# Editing an antibody Fv against 7,8-dihydroneopterin aldolase

The target was 7,8-dihydroneopterin aldolase, a folate biosynthesis enzyme, from Saprospiraceae. The site combined helical surface, rich in charged side chains and punctuated by isoleucines, with neighboring loops. All structures and outcomes here were computed, and none was tested experimentally.

Target sequence: MAKIKLDGMSFYAHHGYYTHERTRGNNYMVDVTVETNIDGAALDDDLHQTINYEIIYRICSDIMEEPCKLIETVAFRIAHEIKKTFPKLKNIVVVLHKIKPELGGPVQSAQIIYKLK

Starting Fv: VH: EVQLQESGPSLVKPSQTLSLTCSVTGDSVTDDSWSWIRKFPGNKLEYMGYIDPTGETTYHPSLKSRISITRDTSKNQYYLQLNSVTTEDTATYYCARSRDDYWGQGTSVTVSS VL: DIVLTQSPATLSVTPGDSVSLSCRASQSATVTVHWYQQKSHESPRLLIKYASILESGIPSRFSGSGSGTDFTLSINSVETEDFGMYFCQQNHKRQATFGGGTKLEIK

Folding the sequences together gives this model.
């Protein structure tokens, strides 16, 4: 079993509970970690037997382009779409960062960490 | 299991408004994006538009002046309104959960005098 | 928006033949191209998502490939239940469009 990570995927997106948040948008970052068996792909050097990073990136990008009120909903959707696309994956972890959220004072990021076994 | 079912009239006169309902079970209409798609005679599919979880809509540019998609969260339904129909709007109409394989059975609508 | 052109419009084949259906995008759709099957009097059925990922429950004789502008659906050894319409769909930049379809029919 190996852990595979796509780290630091950056998006400008329009999530938010309030309409003005969705109109203005914000910077987000997504990290995805999955656990998979790579023995067959490594043994045969075969892309079809391993995780396609481009597809995971596309899942994240597509879901980030669809506004939600809660970032929890976004993280949930990313994890579940990855699971539906690659049903044999286990221990999917999605970290969604809202960069510099407007909370009335300086904050570097607000994060939601969603784990799907 | 998610299920979608279209309902509405099968015959509409030109210049009238076509109104269709999609009833959703097994999921909440507020938890995903919900689409309307139509299939014309001759087997062409057109993606008409969708309503996202925030309640905002996106429409096909050719329909933007005539289309409205709305939802009722208490009934777990979403709706299509298409104004000023012509015979070119004759099609089978489907509701579907966006980016997913859950589709309704489709409802045939004929626009004729 | 992205225009999808499917070719050929019709394929007439004998069961057991292997076939490939083409979908060409007017600009890059990356891997965000999906394939649907629609038989007479049925709703569309998702076969392939993200160009190459076989949907659960779809027979392994179906496969997809491609990225960017050129996409292919392949059916290895066509069976009688495979006859019908095939559509590609893209959802890049939240503006979903369908190709014009390929009809797979018995020769």
């Amino acid at each position: 079993m190996a852990k595979i990570k796509l780290d630091g995927m950056s998006f400008y997106a329009h999530h938010g509970y309030y309409t003005h948040e969705r109109t203005r948008g914000n910077n987000y970052m997504v990290d995805v970690t999955v656990e998979t068996n790579i023995d067959g792909a490594a043994l045969d050097d075969d892309l079809h037997q391993t995780i396609n990073y481009e597809i995971i990136y596309r899942i994240c990008s597509d879901i980030m382009e669809e506004p939600c009120k809660l970032i929890e909903t976004v993280a949930f959707r990313i994890a579940h779409e990855i699971k539906k696309t690659f049903p044999k994956l286990k221990n999917i972890v999605v970290v969604l960062h809202k960069i510099k959220p407007e909370l009335g004072g300086p904050v570097q990021s607000a994060q939601i960490i969603y784990k799907l076994k | 299991e998610v299920q979608l079912q279209e309902s509405g009239p099968s015959l509409v006169k030109p210049s009238q408004t076509l109104s269709l309902t999609c009833s959703v079970t097994g999921d909440s209409v507020t938890d995903d994006s919900w689409s309307w798609i139509r299939k014309f005679p001759g087997n062409k599919l057109e993606y008409m538009g969708y309503i996202d979880p925030t309640g905002e809509t996106t429409y096909h540019p050719s329909l933007k002046s005539r289309i409205s998609i709305t939802r009722d969260t208490s009934k777990n339904q979403y709706y299509l309104q298409l104004n000023s129909v012509t015979t070119e709007d004759t099609a089978t109409y489907y509701c579907a959960r966006s980016r997913d394989d859950y589709w309704g059975q489709g409802t045939s609508v004929t626009v004729s005098s | 928006d992205i225009v999808l052109t499917q070719s050929p419009a019709t394929l007439s084949v004998t069961p057991g033949d292997s076939v490939s259906l083409s979908c060409r995008a007017s600009q890059s759709a990356t891997v965000t191209v999906h394939w649907y099957q629609q038989k007479s009097h049925e709703s569309p059925r998702l076969l392939i998502k993200y160009a190459s990922i076989l949907e659960s429950g779809i027979p392994s004789r179906f496969s997809g490939s491609g990225s960017g502008t050129d996409f292919t659906l392949s059916i290895n050894s066509v069976e009688t239940e495979d006859f019908g319409m095939y559509f590609c769909q893209q959802n890049h930049k939240r503006q979903a469009t369908f190709g014009g379809g390929t009809k797979l029919e018995i020769k």

Numbering is sequential along each chain. Binder residues are marked HC (heavy chain) or LC (light chain), and unmarked residues belong to the target. Each variant was built on the running best and compared with it.

## Aspartate in place of LC Lys49, methionine in place of LC Tyr50

LC Lys49, a framework residue, grazed Glu81, Lys84 and Thr85, while LC Tyr50 lay against Ile55, Arg58 and Ile59. Applied to the running best, the pair was predicted to disfavor binding strongly and was dropped. No reliable pose emerged. An acid near Glu81 or the loss of a broad aromatic surface could have been responsible.

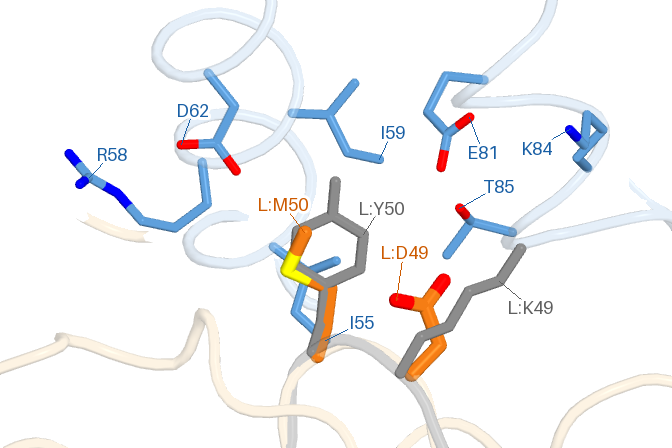
Aspartate at LC 49 and methionine at LC 50, overlaid on the earlier pose near Ile55, Arg58 and Glu81, with old side chains gray, new ones orange and target residues blue. Here and below, any dashes link polar atoms that lie close in one sampled model; the discussion ignores those that don't recur across predictions.

## Tyrosine in place of HC Glu56, histidine in place of LC Ile53

HC Glu56 only brushed Arg22, whereas LC Ile53 nestled against Ile55, Thr85 and Phe86. As modeled, these edits appeared to impair binding severely and were discarded. The binder could not be placed with confidence. Polar histidine may have suited that largely hydrophobic patch poorly, although its effect was not isolated.

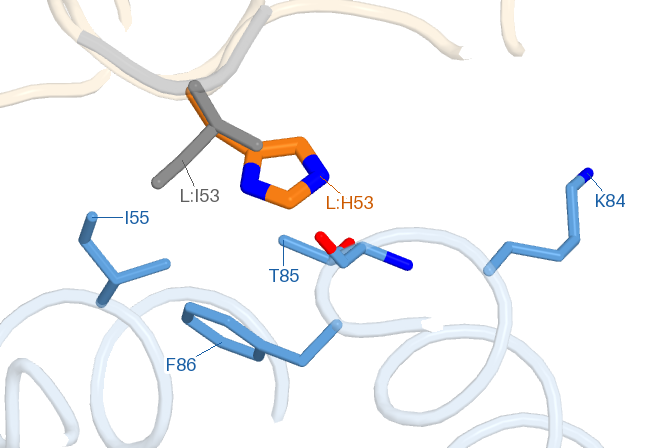
Histidine at LC 53, overlaid on the earlier pose beside Ile55, Thr85 and Phe86.

## Glycine in place of HC Arg99

HC Arg99, in CDR-H3, hydrogen-bonded to the Asp62 backbone and rested on Asp62 and Ile63. With this edit, predicted affinity worsened sharply, so the arginine stayed. No dependable pose remained, suggesting that the starting design relied on these contacts or on the arginine's support of its loop.

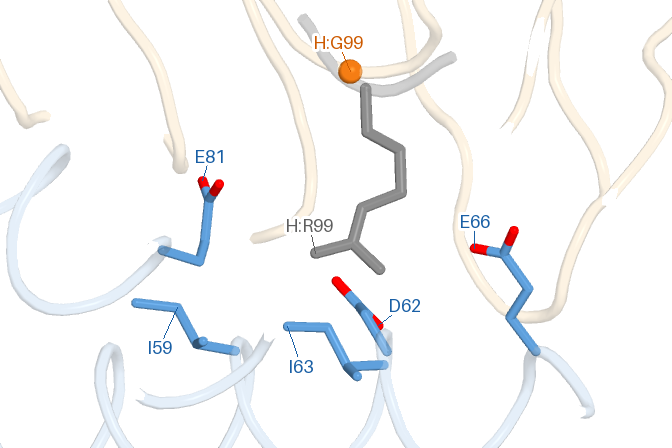
Glycine in place of HC Arg99, near Asp62 and Ile63.

## Glutamate in place of HC Asp100 and of LC Lys49

HC Asp100 formed a salt bridge with Lys84, and LC Lys49 sat at the edge of Glu81, Lys84 and Thr85. In the model, the pair left the binder far worse at binding and was rejected. The pose was uncertain. Both variants with an acid at LC 49 had now fared badly, consistent with repulsion from Glu81, though each carried another edit.

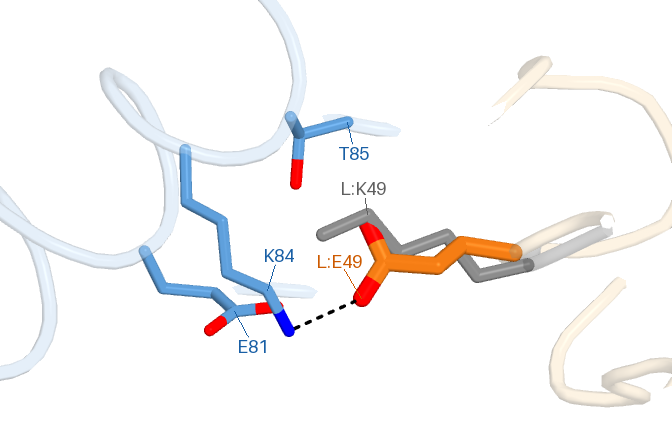
Glutamate at LC 49, near Glu81, Lys84 and Thr85.

## Serine in place of LC Thr32, histidine in place of LC Lys93

LC Thr32 made marginal contact with Arg58 and Asp62, as did LC Lys93 with Glu65. Relative to the running best, these edits strengthened the predicted association, and both were kept. LC Ser32 remained peripheral, but LC His93 hydrogen-bonded to Glu65. Elsewhere, HC Pro53 met Cys68 and HC Glu56 formed a salt bridge with Arg22. The gain may have reflected these contacts collectively.

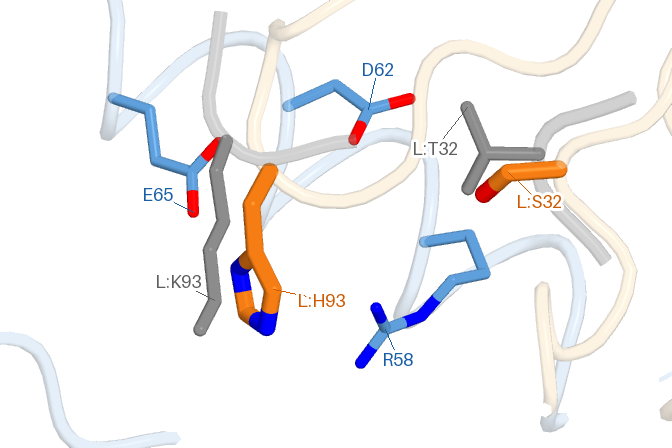
Serine at LC 32 and histidine at LC 93, with Arg58, Asp62 and Glu65.

## Asparagine, arginine, glutamate and leucine in place of LC Val31, Ser32, Ser52 and Ile53

LC Val31 lay on Glu54 and Arg58, and LC Ile53 on Ile55, Thr85 and Phe86. LC Ser32 skimmed Arg58 and Asp62, and LC Ser52 skimmed Ile55. The set was predicted to disfavor binding heavily and was dropped. No trustworthy pose resulted. Arginine facing Arg58 and altered hydrophobic packing were plausible but inseparable causes.

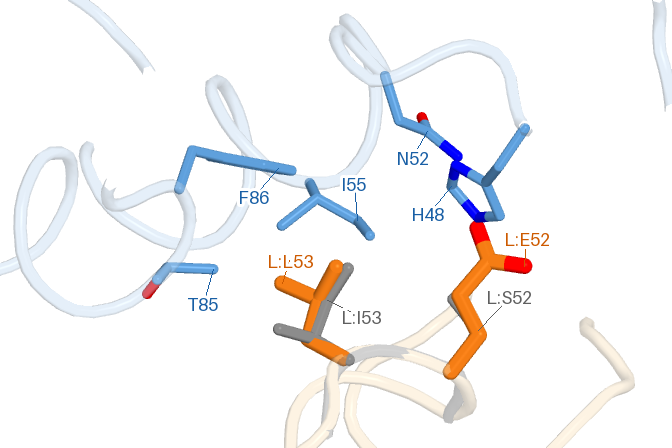
Glutamate at LC 52 and leucine at LC 53, overlaid on the earlier pose near Ile55, Thr85 and Phe86.

## Asparagine in place of HC Arg99, phenylalanine in place of LC Tyr50

HC Arg99 now formed a salt bridge with Glu81, close to the like-charged Arg77. LC Tyr50 still covered Ile55, Arg58 and Ile59. The modeled pair appeared to impair binding greatly and was discarded. Its placement was unreliable. Since phenylalanine preserved the ring, the lost arginine or the missing tyrosine hydroxyl was the likely cause.

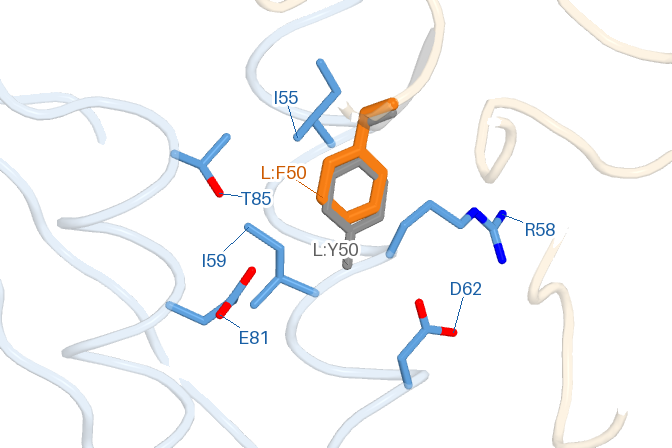
Phenylalanine at LC 50, with Ile55, Arg58, Ile59 and Asp62.

## Threonine in place of HC Ser33, tyrosine in place of HC Asp100

HC Ser33 hydrogen-bonded to Glu66, while HC Asp100 no longer had a steady partner. Predicted affinity improved, and both edits were carried forward. HC Thr33 kept the hydrogen bond, and HC Tyr100 made no consistent contact, so the contacts did not explain the gain.

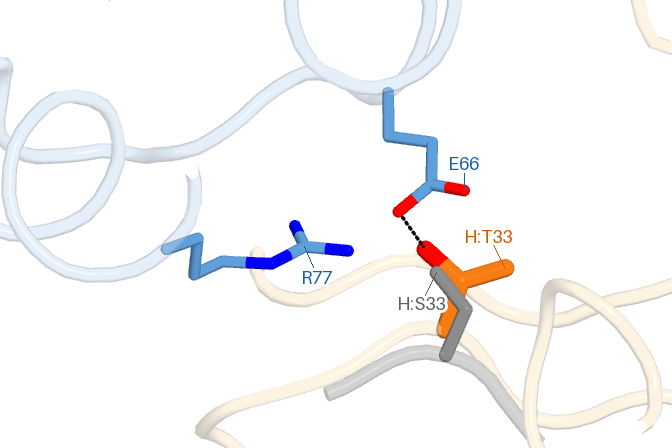
Threonine at HC 33, near Glu66 and Arg77.

## Glycine in place of HC Pro53, leucine in place of LC Lys49

HC Pro53 rested on Cys68. LC Lys49 had by now gained a salt bridge with Glu81 and a hydrogen bond to Thr85. In the model, these edits left the binder much worse at binding, and neither was retained. No convincing pose was found. Leucine could form neither polar interaction, and glycine may have loosened CDR-H2.

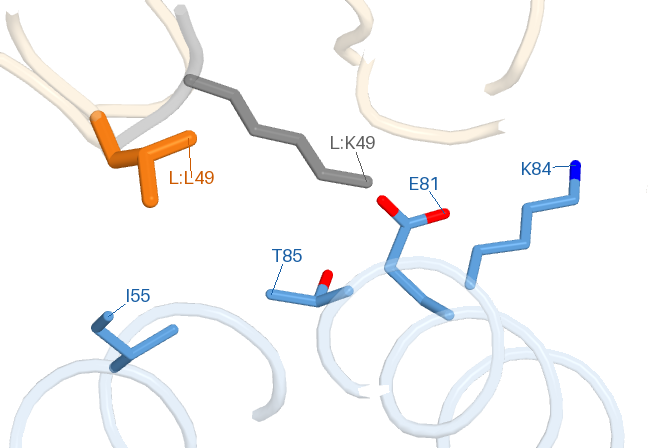
Leucine at LC 49, near Glu81, Lys84 and Thr85.

## Histidine in place of HC Asp32

HC Asp32 formed a salt bridge with Arg77 but lay close to the like-charged Glu66. Relative to the running best, the edit strengthened the computed association and was adopted. HC His32 touched both residues only lightly. However, backbone hydrogen bonds appeared between HC Asp31 and Arg77 and between HC Thr33 and Glu66, and HC Pro53 settled on Glu66, while LC Val31 lost Arg58. Relieving repulsion from Glu66 apparently outweighed losing the salt bridge.

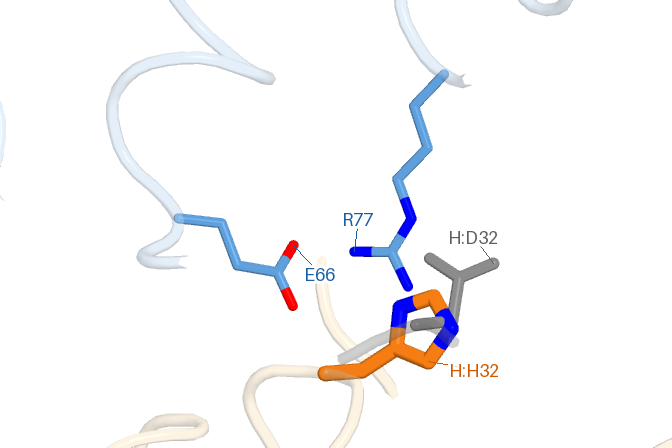
Histidine at HC 32, with Glu66 and Arg77.

## Phenylalanine, leucine, leucine and valine in place of HC Thr54, HC Ser98, LC His92 and LC Ala96

HC Thr54 lay against Arg22 and Pro67, HC Ser98 grazed Glu66, and neither LC residue made steady contact. Together, the edits were predicted to favor binding, and all were kept.

HC Phe54 extended the packing to Cys68 and Lys69. LC Leu92 leaned on Arg58, as did LC Val31 and LC Ser32, and LC Ser67 hydrogen-bonded to Glu54. HC Leu98 and LC Val96 had no lasting partners, HC Asp52 left Pro67, and HC Arg99 lost its salt bridge to Glu81. Broader nonpolar packing probably helped, but no edit could be credited alone.

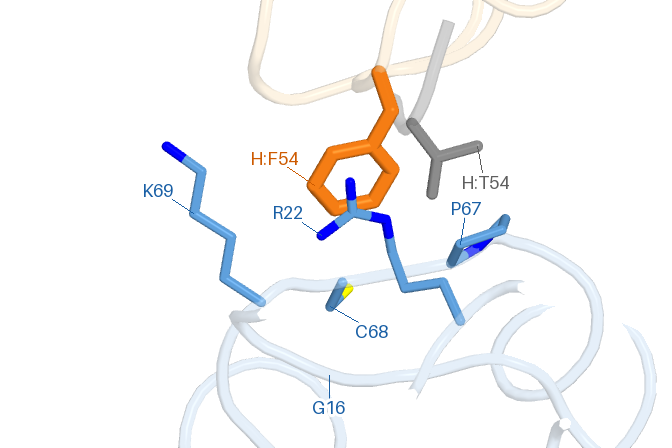
Phenylalanine at HC 54, with Arg22, Pro67, Cys68 and Lys69.

## Leucine in place of HC Phe54, tyrosine in place of LC Ser32

HC Phe54 spanned Arg22, Pro67, Cys68 and Lys69, while LC Ser32 touched and hydrogen-bonded to Arg58. The modeled pair appeared to impair binding substantially and was dropped. HC Leu54 reached only Arg22 and Pro67. LC Tyr32 still touched Arg58 but hydrogen-bonded to Asp62 instead, while LC Leu92 lost Arg58 and LC His93 lost its bond to Glu65. Leucine probably covered too little, and tyrosine may have displaced CDR-L3.

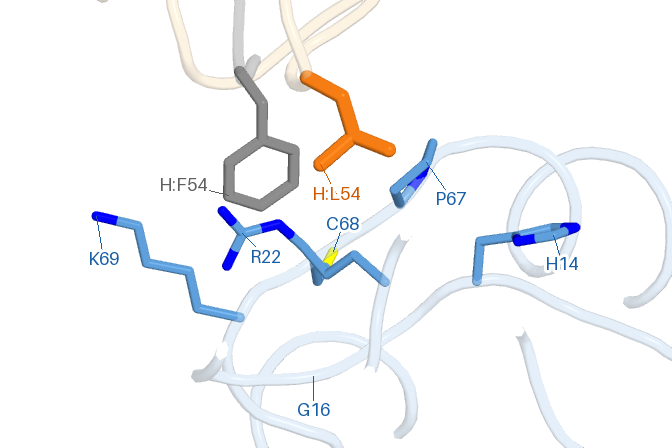
Leucine at HC 54, with Arg22, Pro67, Cys68 and Lys69.

## Tyrosine, alanine, glycine and aspartate in place of HC His32, HC Pro53, LC Thr30 and LC Ser32

HC His32 brushed Glu66 and Arg77, HC Pro53 rested on Glu66, and both LC residues hydrogen-bonded to Arg58. Predicted affinity worsened, and the set was rejected. HC Tyr32 lay against Arg77, but HC Ala53 only grazed Pro67, and LC Gly30 only Glu54. LC Asp32 touched Arg58 while approaching the like-charged Asp62. Both hydrogen bonds to Arg58 vanished, along with the LC Leu92 packing and the LC His93 bond, which plausibly explained the decline.

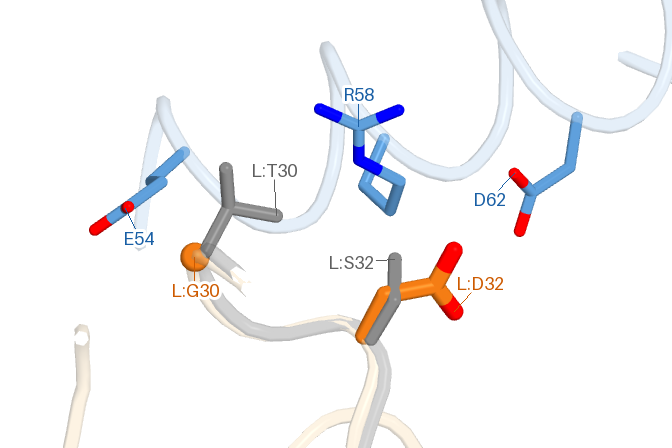
Glycine at LC 30 and aspartate at LC 32, with Glu54, Arg58 and Asp62.

## Tyrosine in place of HC His32, asparagine in place of LC His93

HC His32 bordered Glu66 and Arg77, and LC His93 hydrogen-bonded to Glu65. In the model, the pair left the binder about as good at binding, and the running best stood. HC Tyr32 again lay against Arg77, while LC Asn93 scarcely reached Glu65. The changes either offset each other or mattered little, suggesting that this tyrosine had not driven the preceding decline.

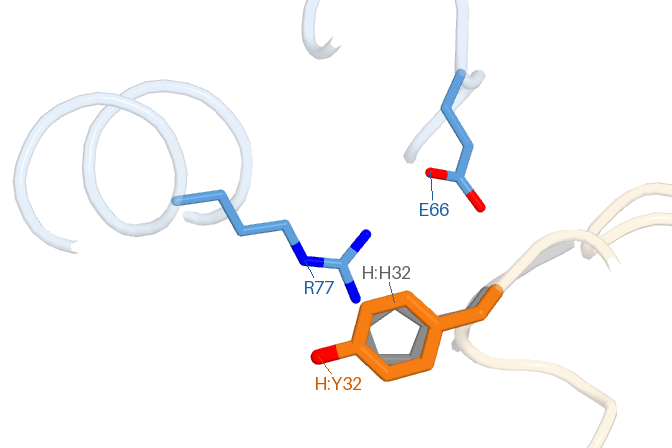
Tyrosine at HC 32, with Glu66 and Arg77.

## Glycine in place of HC Arg99 and of HC Asp101

HC Arg99 now merely rested on Asp62, and HC Asp101 grazed Lys84. Relative to the running best, the pair strengthened the predicted association and was kept. Neither glycine made steady contact, but HC Tyr100 hydrogen-bonded to Glu81 and HC Tyr102 to Lys84. LC Arg94 gained packing on Glu66 while losing its bond to the Glu65 backbone.

A more flexible CDR-H3 may have let the tyrosines reach the helix. Glycine at HC 99 had been very unfavorable in the starting design, so its effect seemed to depend on its surroundings, perhaps including HC Tyr100 and HC Gly101.

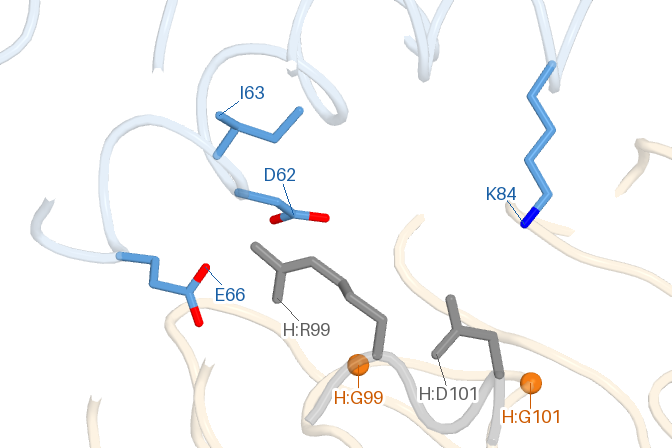
Glycines at HC 99 and HC 101, near Asp62, Glu66 and Lys84.

## The resulting design

This variant was the best overall, with a confidently modeled interface and predicted binding far better than at the start.

Final Fv: VH: EVQLQESGPSLVKPSQTLSLTCSVTGDSVTDHTWSWIRKFPGNKLEYMGYIDPFGETTYHPSLKSRISITRDTSKNQYYLQLNSVTTEDTATYYCARLGYGYWGQGTSVTVSS VL: DIVLTQSPATLSVTPGDSVSLSCRASQSATVSVHWYQQKSHESPRLLIKYASILESGIPSRFSGSGSGTDFTLSINSVETEDFGMYFCQQNLHRQVTFGGGTKLEIK

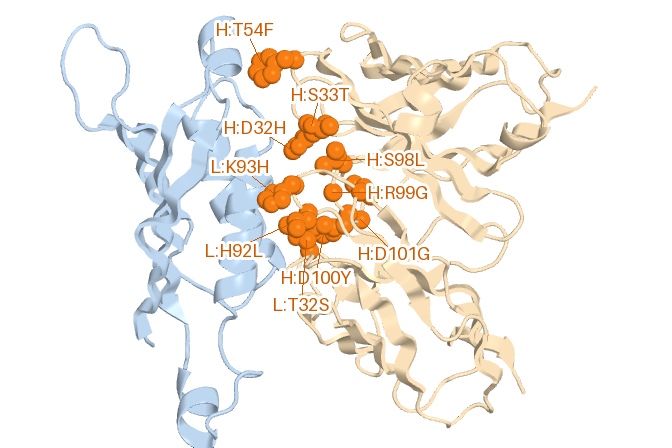
The final complex, with the target pale blue, the binder pale orange and side chains differing from the start as orange spheres.

## What the predictions favored

On the helices, the predictions favored tyrosine at LC 50, covering Ile55, Arg58 and Ile59 and hydrogen-bonding to Asp62, with isoleucine at LC 53 against Ile55, Thr85 and Phe86. Arg58 suited small hydroxyl side chains at LC 30 and LC 32, flanked by nonpolar LC Val31 and LC Leu92. Glu81 and Lys84 accepted hydrogen bonds from tyrosines in a glycine-rich CDR-H3.

At the loop from Glu66 to Lys69, the favored arrangement was an aromatic ring at HC 54, proline at HC 53, a hydroxyl at HC 33 and an uncharged ring at HC 32 beside Arg77. LC His93 offered a hydrogen bond to Glu65, although this seemed dispensable.

The predictions argued against an acid at HC 32 near Glu66, bulk or charge at LC 32, and replacing LC Lys49, LC Tyr50, LC Ile53 or HC Pro53. They also disfavored removing HC Arg99 while it still made polar contacts. Except for the edits at HC 32 and HC 99, these cautions rested on combined edits and were correspondingly less certain.